The target was the ubiquitin-like autophagy protein ATG12 from Sclerotinia sclerotiorum. Its binding site spanned a helix, neighbouring strands and their loops, with basic side chains surrounding a small hydrophobic patch.

Target sequence: MTSSLLLTNLPHDSSSALEHAFSFPTAKITVRFQPIGSAPILQRPVSKISSSQQRFETVVAYLRRVLKLDRKGGEGDSVFLYVNSCFAPALDEVVGNLHRCFKDSKDQLIVTYSMTPAFG

Starting antibody Fv: VH: EVQLVQSGAEVKKPGSSVKVSCKASGYTFTDYNISWVRQAPGQGLEWMGEIIPELGSEYYAQKFQGRVTITADESTSTAYMELSSLRSEDTAVYYCARTRMDPSSGIDYWGQGTLVTVSS VL: NFMLTQPHSVSESPGKTVTISCTRSSGSIGSNSVQWYQQRPGSAPTTVIYRNTERPSGVPDRFSGSIDSSSNSASLTISGLKTEDEADYYCQSLDSDTLGLVFGGGTKLTVL

The two are predicted to dock like this:
């Protein structure tokens, strides 16, 4: 971005908005976890997550820790995560991209989870 | 061994801000969360908020919403709590505390505390 | 959205047993685990009970926790009281609605 484009074409308030864009605070998106079937209900089902820095594998790891699936002897327990009702994202997918594509009318990325494969 | 080492005592004037640091060691920083709890002289413990470093998520008590900012720097294994618009009733010892991923299991390690005195 | 009520103070002689109560004002005490913290004068708190009944490593087995659904309360029981047990004790539980930690008001234990 060049200062000449910003200064010549924008009013003062727009210039301030672009300075915020240049400093890009880490945007947070809202993730809501929803259980399917017999999956345990979370005590903290809603989280605000850094959208540009986090990948889906981090969301999976977090959920496994909260559900205590990584306890001694519990490594064999599986959890399956979906967005848009039935889509299982790749582990390397950026969470901000998932939110942009699949957010609901309340601006939330709904991540459903199941202890058994639910779709497909 | 797990340690949470906080920054030193501070004396502040009303209307200013304070930022307390909490350096964690002896564990993988993103495996646990960090809560901030304060204690006014002769009073009980009061939860202020929590950060989930793995997700980059923060939660704040309603009482402090808008005045408190909790951050973490994974590269230095350090959490921060900044309280703005200080008042005399904010005089307290501020603790960082390690909370388990399942927040219902509470705190397992406490920092040594940081006395913040707000006086004119 | 709920409160945890503890007695302001309790006292008992060395070698005896004391119980500190923690009563939840609304909703079930069983909705979330109860933790207990010990705070000696001038020191940071330390965790003595978590998940209702579990002791962290290094906490003597004379500390025990329990839940009573009928009185909607938790209890910390300290048997074989020692003078070093003289401290403030706080119960704590998670409020699932606010996602925050709720502390009891604290109980001052005096060992006479």

The prefixes H: and L: mark the antibody's heavy and light chains, unprefixed residues belong to the target, and numbering is sequential along each chain. All structures were computer models, and all binding outcomes were predicted from them rather than measured.

The first step combined H:S57I, H:E58Q and L:S96T. In CDR-H2, H:Ser57 had hydrogen-bonded to the Lys48 backbone and H:Glu58 had paired with Lys28, while L:Ser96 in CDR-L3 grazed Gln43. The variant underperformed the start in silico and was dropped. It could not be placed reliably on the target, so its contacts offered no explanation.

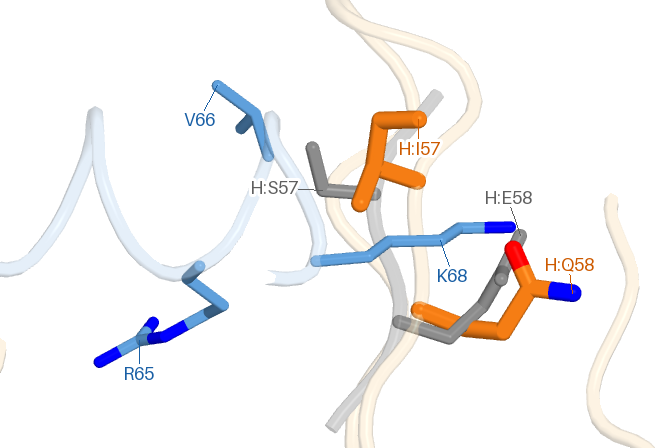
H:S57I and H:E58Q are shown with Arg65, Val66 and Lys68, the old binder overlaid on the new pose, with old side chains gray, new ones orange and target residues blue. These views use one predicted model apiece and draw its polar contacts as dashes; the description keeps to bonds found in a majority of the models.

The second step made H:E54L, H:S105D and L:L94F. H:Glu54 had rested against Tyr62 and L:Leu94 against Gln43, whereas H:Ser105 in CDR-H3 had no regular partner. Predicted to bind far more tightly, this became the best design so far. H:Leu54 covered Thr58, Ala61 and Tyr62 on the helix, H:Asp105 formed a salt bridge with Lys68, and L:Phe94 reached both Gln43 and Arg44. Better nonpolar coverage and charge pairing probably helped, though their shares could not be separated.

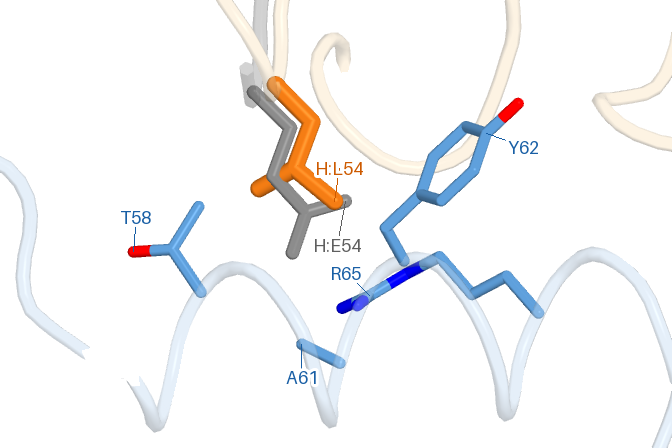
H:E54L is shown with Thr58, Ala61, Tyr62 and Arg65.

Next came H:E58T, H:M101E and H:D102G. H:Glu58 and H:Asp102 had formed salt bridges with Lys28 and Lys68, respectively, and H:Met101 had lain against Tyr62, Arg65 and Val66. Predicted binding hardly changed, and the substitutions were not kept. Both bridges vanished, but H:Glu101 hydrogen-bonded to Tyr62 and replaced H:Asp31 as the charge partner of Arg65, suggesting that gains and losses balanced.

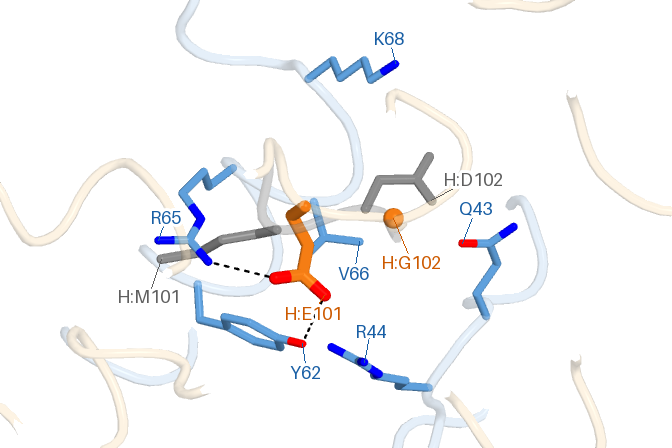
H:M101E and H:D102G are shown with Gln43, Tyr62, Arg65, Val66 and Lys68.

The fourth step joined H:M101E and H:D102G, at the same helix-facing positions, to H:G56E, where glycine had skimmed Ser50. This variant also ran about level in silico and was set aside. H:Glu56 bonded to Lys28 through its own backbone, and CDR-H3 again traded a Lys68 bridge for one with Arg65. The added acid at H:56 found no salt bridge, perhaps explaining why it brought no evident benefit.

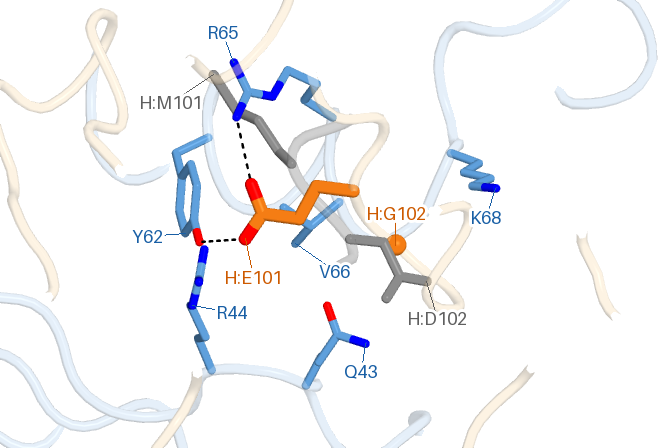
H:M101E and H:D102G appear with Gln43, Arg44, Tyr62, Arg65, Val66 and Lys68.

The fifth step altered CDR-H2 with H:I52Y, H:L55S and H:E58R. H:Ile52 had touched Arg44 and Tyr62, H:Leu55 had nestled against Ile49 and Tyr62, and H:Glu58 had paired with Lys28. Binding was predicted to be far weaker, and the variant was discarded. No dependable pose emerged, leaving crowding, lost hydrophobic contact and repulsion from Lys28 as conjectures.

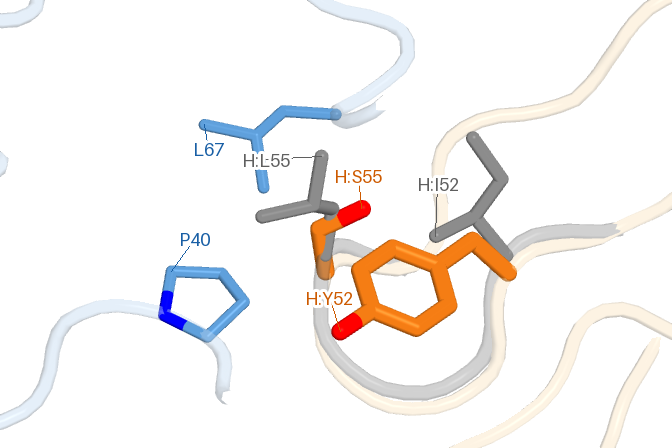
H:L55S and H:I52Y are shown with Pro40 and Leu67, the old binder overlaid on the new pose.

H:L54N, L:F94L and L:S96V followed. H:Leu54 had covered the helix, L:Phe94 had spanned Gln43 and Arg44, and L:Ser96 had hydrogen-bonded to Gln43. The variant underperformed by a wide margin in silico and was rejected. H:Asn54 scarcely reached the helix, L:Leu94 lost Arg44, and L:Val96 met Gln43 without hydrogen bonds. Together with the second step, this suggested a preference for nonpolar bulk at H:54, L:94 or both.

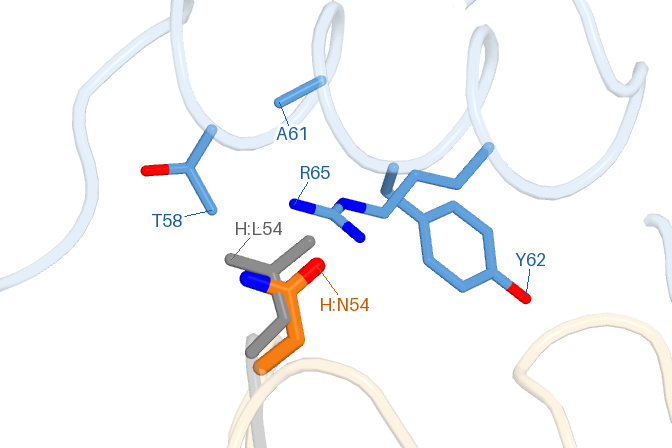
H:L54N is shown with Thr58, Ala61, Tyr62 and Arg65.

The seventh step enlarged three side chains through H:S57Q, H:S104I and L:F94W. H:Ser57 had engaged Lys48, H:Ser104 had brushed Gln43, and L:Phe94 had lain across Gln43 and Arg44. With predicted binding about the same, none was retained. H:Ile104 leaned on Gln43 and L:Trp94 hydrogen-bonded to it, but L:Asn32 lost its own bond there and the Lys28 salt bridge opened. The new contacts apparently just offset the old.

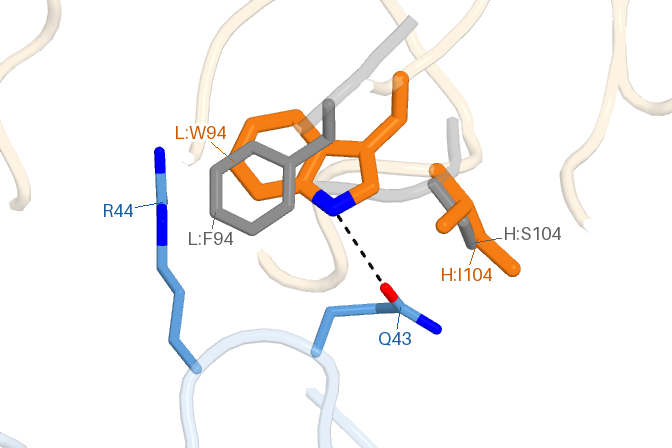
L:F94W and H:S104I are shown with Gln43 and Arg44.

The single substitution L:L99S replaced a CDR-L3 leucine that had rested on Arg44. The variant was predicted to bind slightly more tightly and became the best design so far. Serine hydrogen-bonded to Arg44 through both backbone and side chain, so a small polar group may have suited the arginine's charged tip a little better.

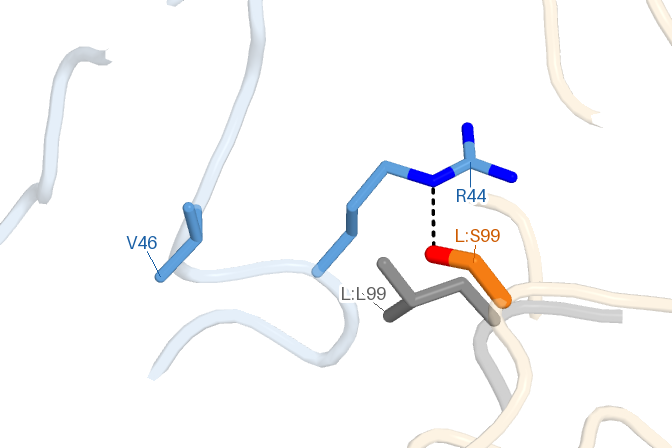
L:L99S is shown with Arg44 and Val46.

In CDR-L1, L:N32Y replaced an asparagine that had hydrogen-bonded to Gln43. Weaker binding was predicted, so asparagine stayed. Tyrosine touched Gln43 without that bond, while H:Pro103 lost contact with Gln43 and L:Phe94 with Arg44. The ring probably disturbed a closely fitted polar arrangement.

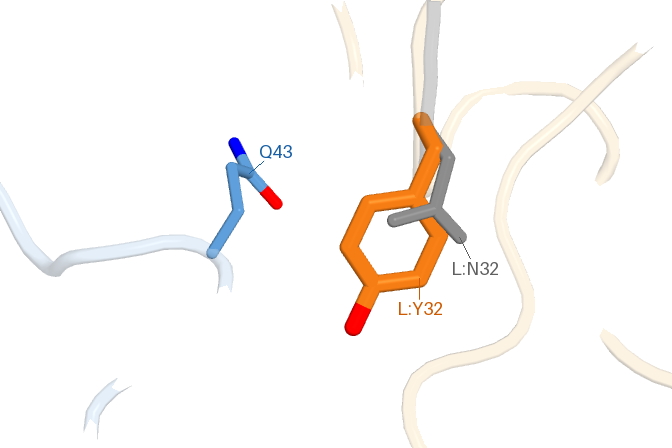
L:N32Y is shown with Gln43.

The tenth step introduced H:Y32D, H:I52V and H:G56Y. H:Tyr32 in CDR-H1 had lacked a lasting contact, H:Ile52 now only grazed Arg44 and Tyr62, and the H:Gly56 backbone had bonded to Ser50. The variant outperformed the best design so far in silico and replaced it. H:Asp32 took over the Arg65 salt bridge from H:Asp31, H:Val52 remained marginal, and H:Tyr56 lay against Gln54 while its backbone bonded to Lys28. A better-placed acid and added aromatic contact were both plausible contributors.

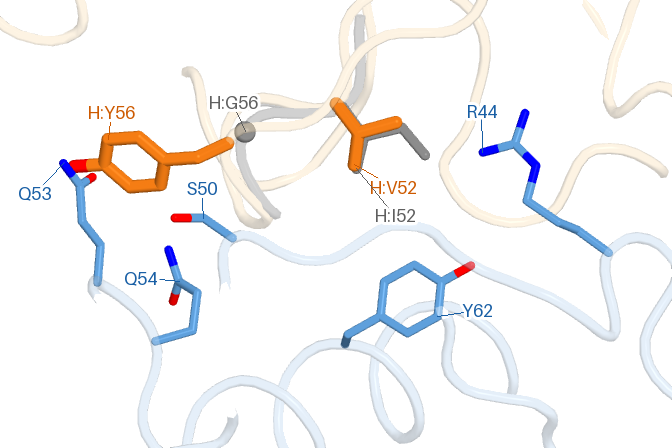
H:G56Y and H:I52V are shown with Arg44, Ser50, Gln53, Gln54 and Tyr62.

L:S96Q then lengthened a residue that had hydrogen-bonded to the Gln43 backbone. The prediction was essentially unchanged, and serine remained. Glutamine preserved the bond and added contact with Gln43 and Pro45, while H:Tyr56 shifted from Gln54 toward Phe22 and Pro25. The rearrangement seemed to offer no net advantage.

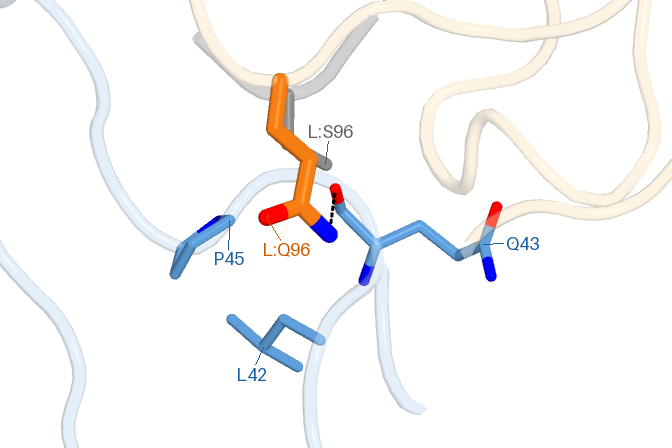
L:S96Q is shown with Leu42, Gln43 and Pro45, the old binder overlaid on the new pose.

The twelfth step combined H:Y56G, H:M101E and L:S33F. H:Tyr56 had contacted Gln54 and Lys28, H:Met101 had lain against Tyr62 and Arg65, and L:Ser33 had skirted Gln43. The variant was predicted to bind more weakly and was dropped. Glycine kept only the backbone bond, H:Glu101 touched Arg65 without a salt bridge, and L:Phe33 found no stable partner. Reduced packing may have been responsible, as may the return of the Arg65 bridge to H:Asp31.

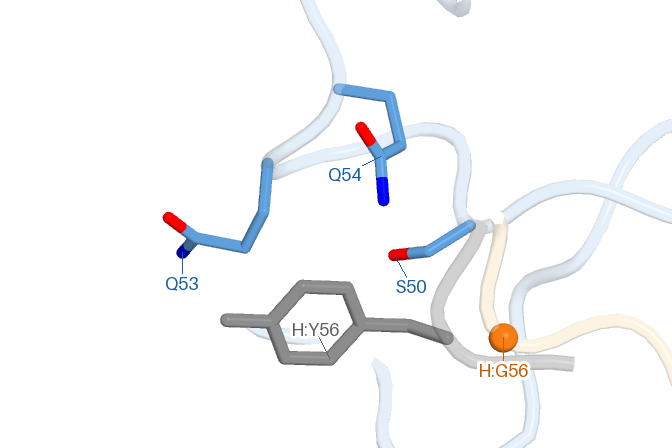
H:Y56G is shown with Ser50, Gln53 and Gln54.

H:D32Y, H:Y56E and H:D102G came next. H:Asp32 had paired with Arg65, H:Tyr56 had covered Gln54, and H:Asp102 had touched Val66 and paired with Lys68. This combination underperformed in silico and was not kept. Of the three new residues, only H:Glu56 held a contact, through its backbone to Lys28. The lost salt bridges and aromatic packing were likely costs, although H:D102G had been tolerated in other combinations.

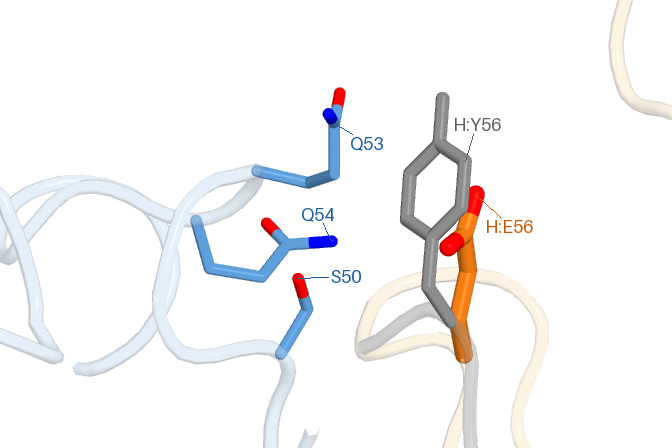
H:Y56E is shown with Ser50, Gln53 and Gln54.

The fourteenth step made H:D31M, H:S57D and L:S96Q, at residues that had hydrogen-bonded to Arg65, Lys48 and Gln43, respectively. Computed binding held about steady, leaving the best design so far in place. All three bonds survived. Each involved the backbone of one partner, which probably allowed some freedom in side-chain choice.

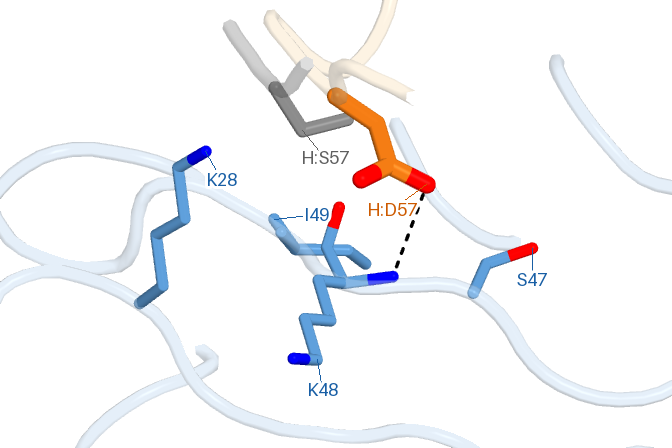
H:S57D is shown with Lys28, Ser47, Lys48 and Ile49.

H:D32L exchanged the acid paired with Arg65 for a nonpolar residue of similar shape. The variant was predicted to bind more weakly and was set aside. Leucine made no persistent contact, and H:Asp31 formed bridges to Arg65 and Lys72. Because this did not compensate, the position of the acid appeared to matter as well as its charge.

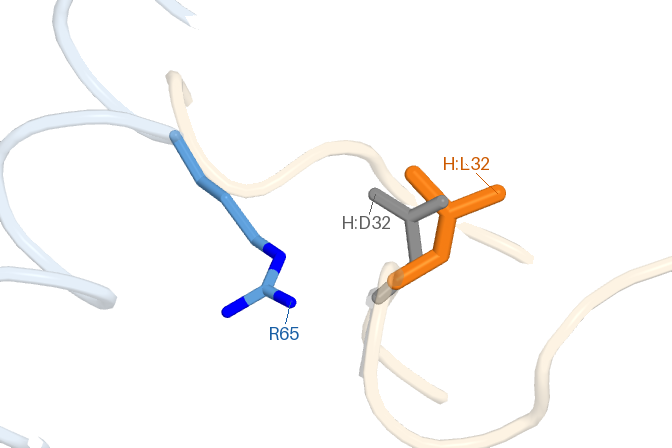
H:D32L is shown with Arg65.

The best design overall came from the tenth step and was predicted to bind far more tightly than the start, with a confidently modelled interface. It carried H:Y32D, H:I52V, H:E54L, H:G56Y, H:S105D, L:L94F and L:L99S.

Final sequence: VH: EVQLVQSGAEVKKPGSSVKVSCKASGYTFTDDNISWVRQAPGQGLEWMGEIVPLLYSEYYAQKFQGRVTITADESTSTAYMELSSLRSEDTAVYYCARTRMDPSDGIDYWGQGTLVTVSS VL: NFMLTQPHSVSESPGKTVTISCTRSSGSIGSNSVQWYQQRPGSAPTTVIYRNTERPSGVPDRFSGSIDSSSNSASLTISGLKTEDEADYYCQSFDSDTSGLVFGGGTKLTVL

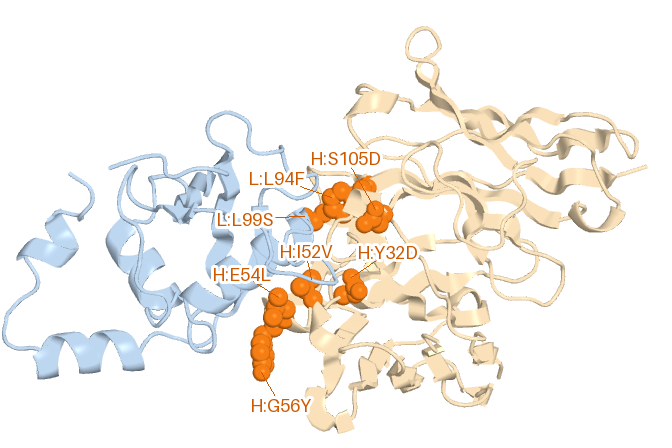
The whole final complex is shown with the target pale blue, the binder pale orange and side chains differing from the start as orange spheres.

Taken together, the predictions favored a nonpolar centre ringed by acids. H:Leu54, H:Leu55 and H:Met101 gathered around Tyr62, with H:Tyr56 against Gln54. Around them, H:Asp32 paired with Arg65, H:Glu50 with Arg44, H:Glu58 with Lys28, and H:Asp102 and H:Asp105 with Lys68, though only H:Asp32 was tested alone. At the Gln43–Arg44 loop, the models favored an aromatic residue at L:94, a compact hydrogen-bonding one at L:32 and, slightly, serine at L:99. H:57 and L:96 accepted other polar residues that preserved their bonds to the target backbone. The predictions argued against leucine at H:32 and tyrosine at L:32 and, less directly because the substitutions came in groups, against small polar residues at H:54 or H:55 and branched nonpolar ones at H:57 or L:96.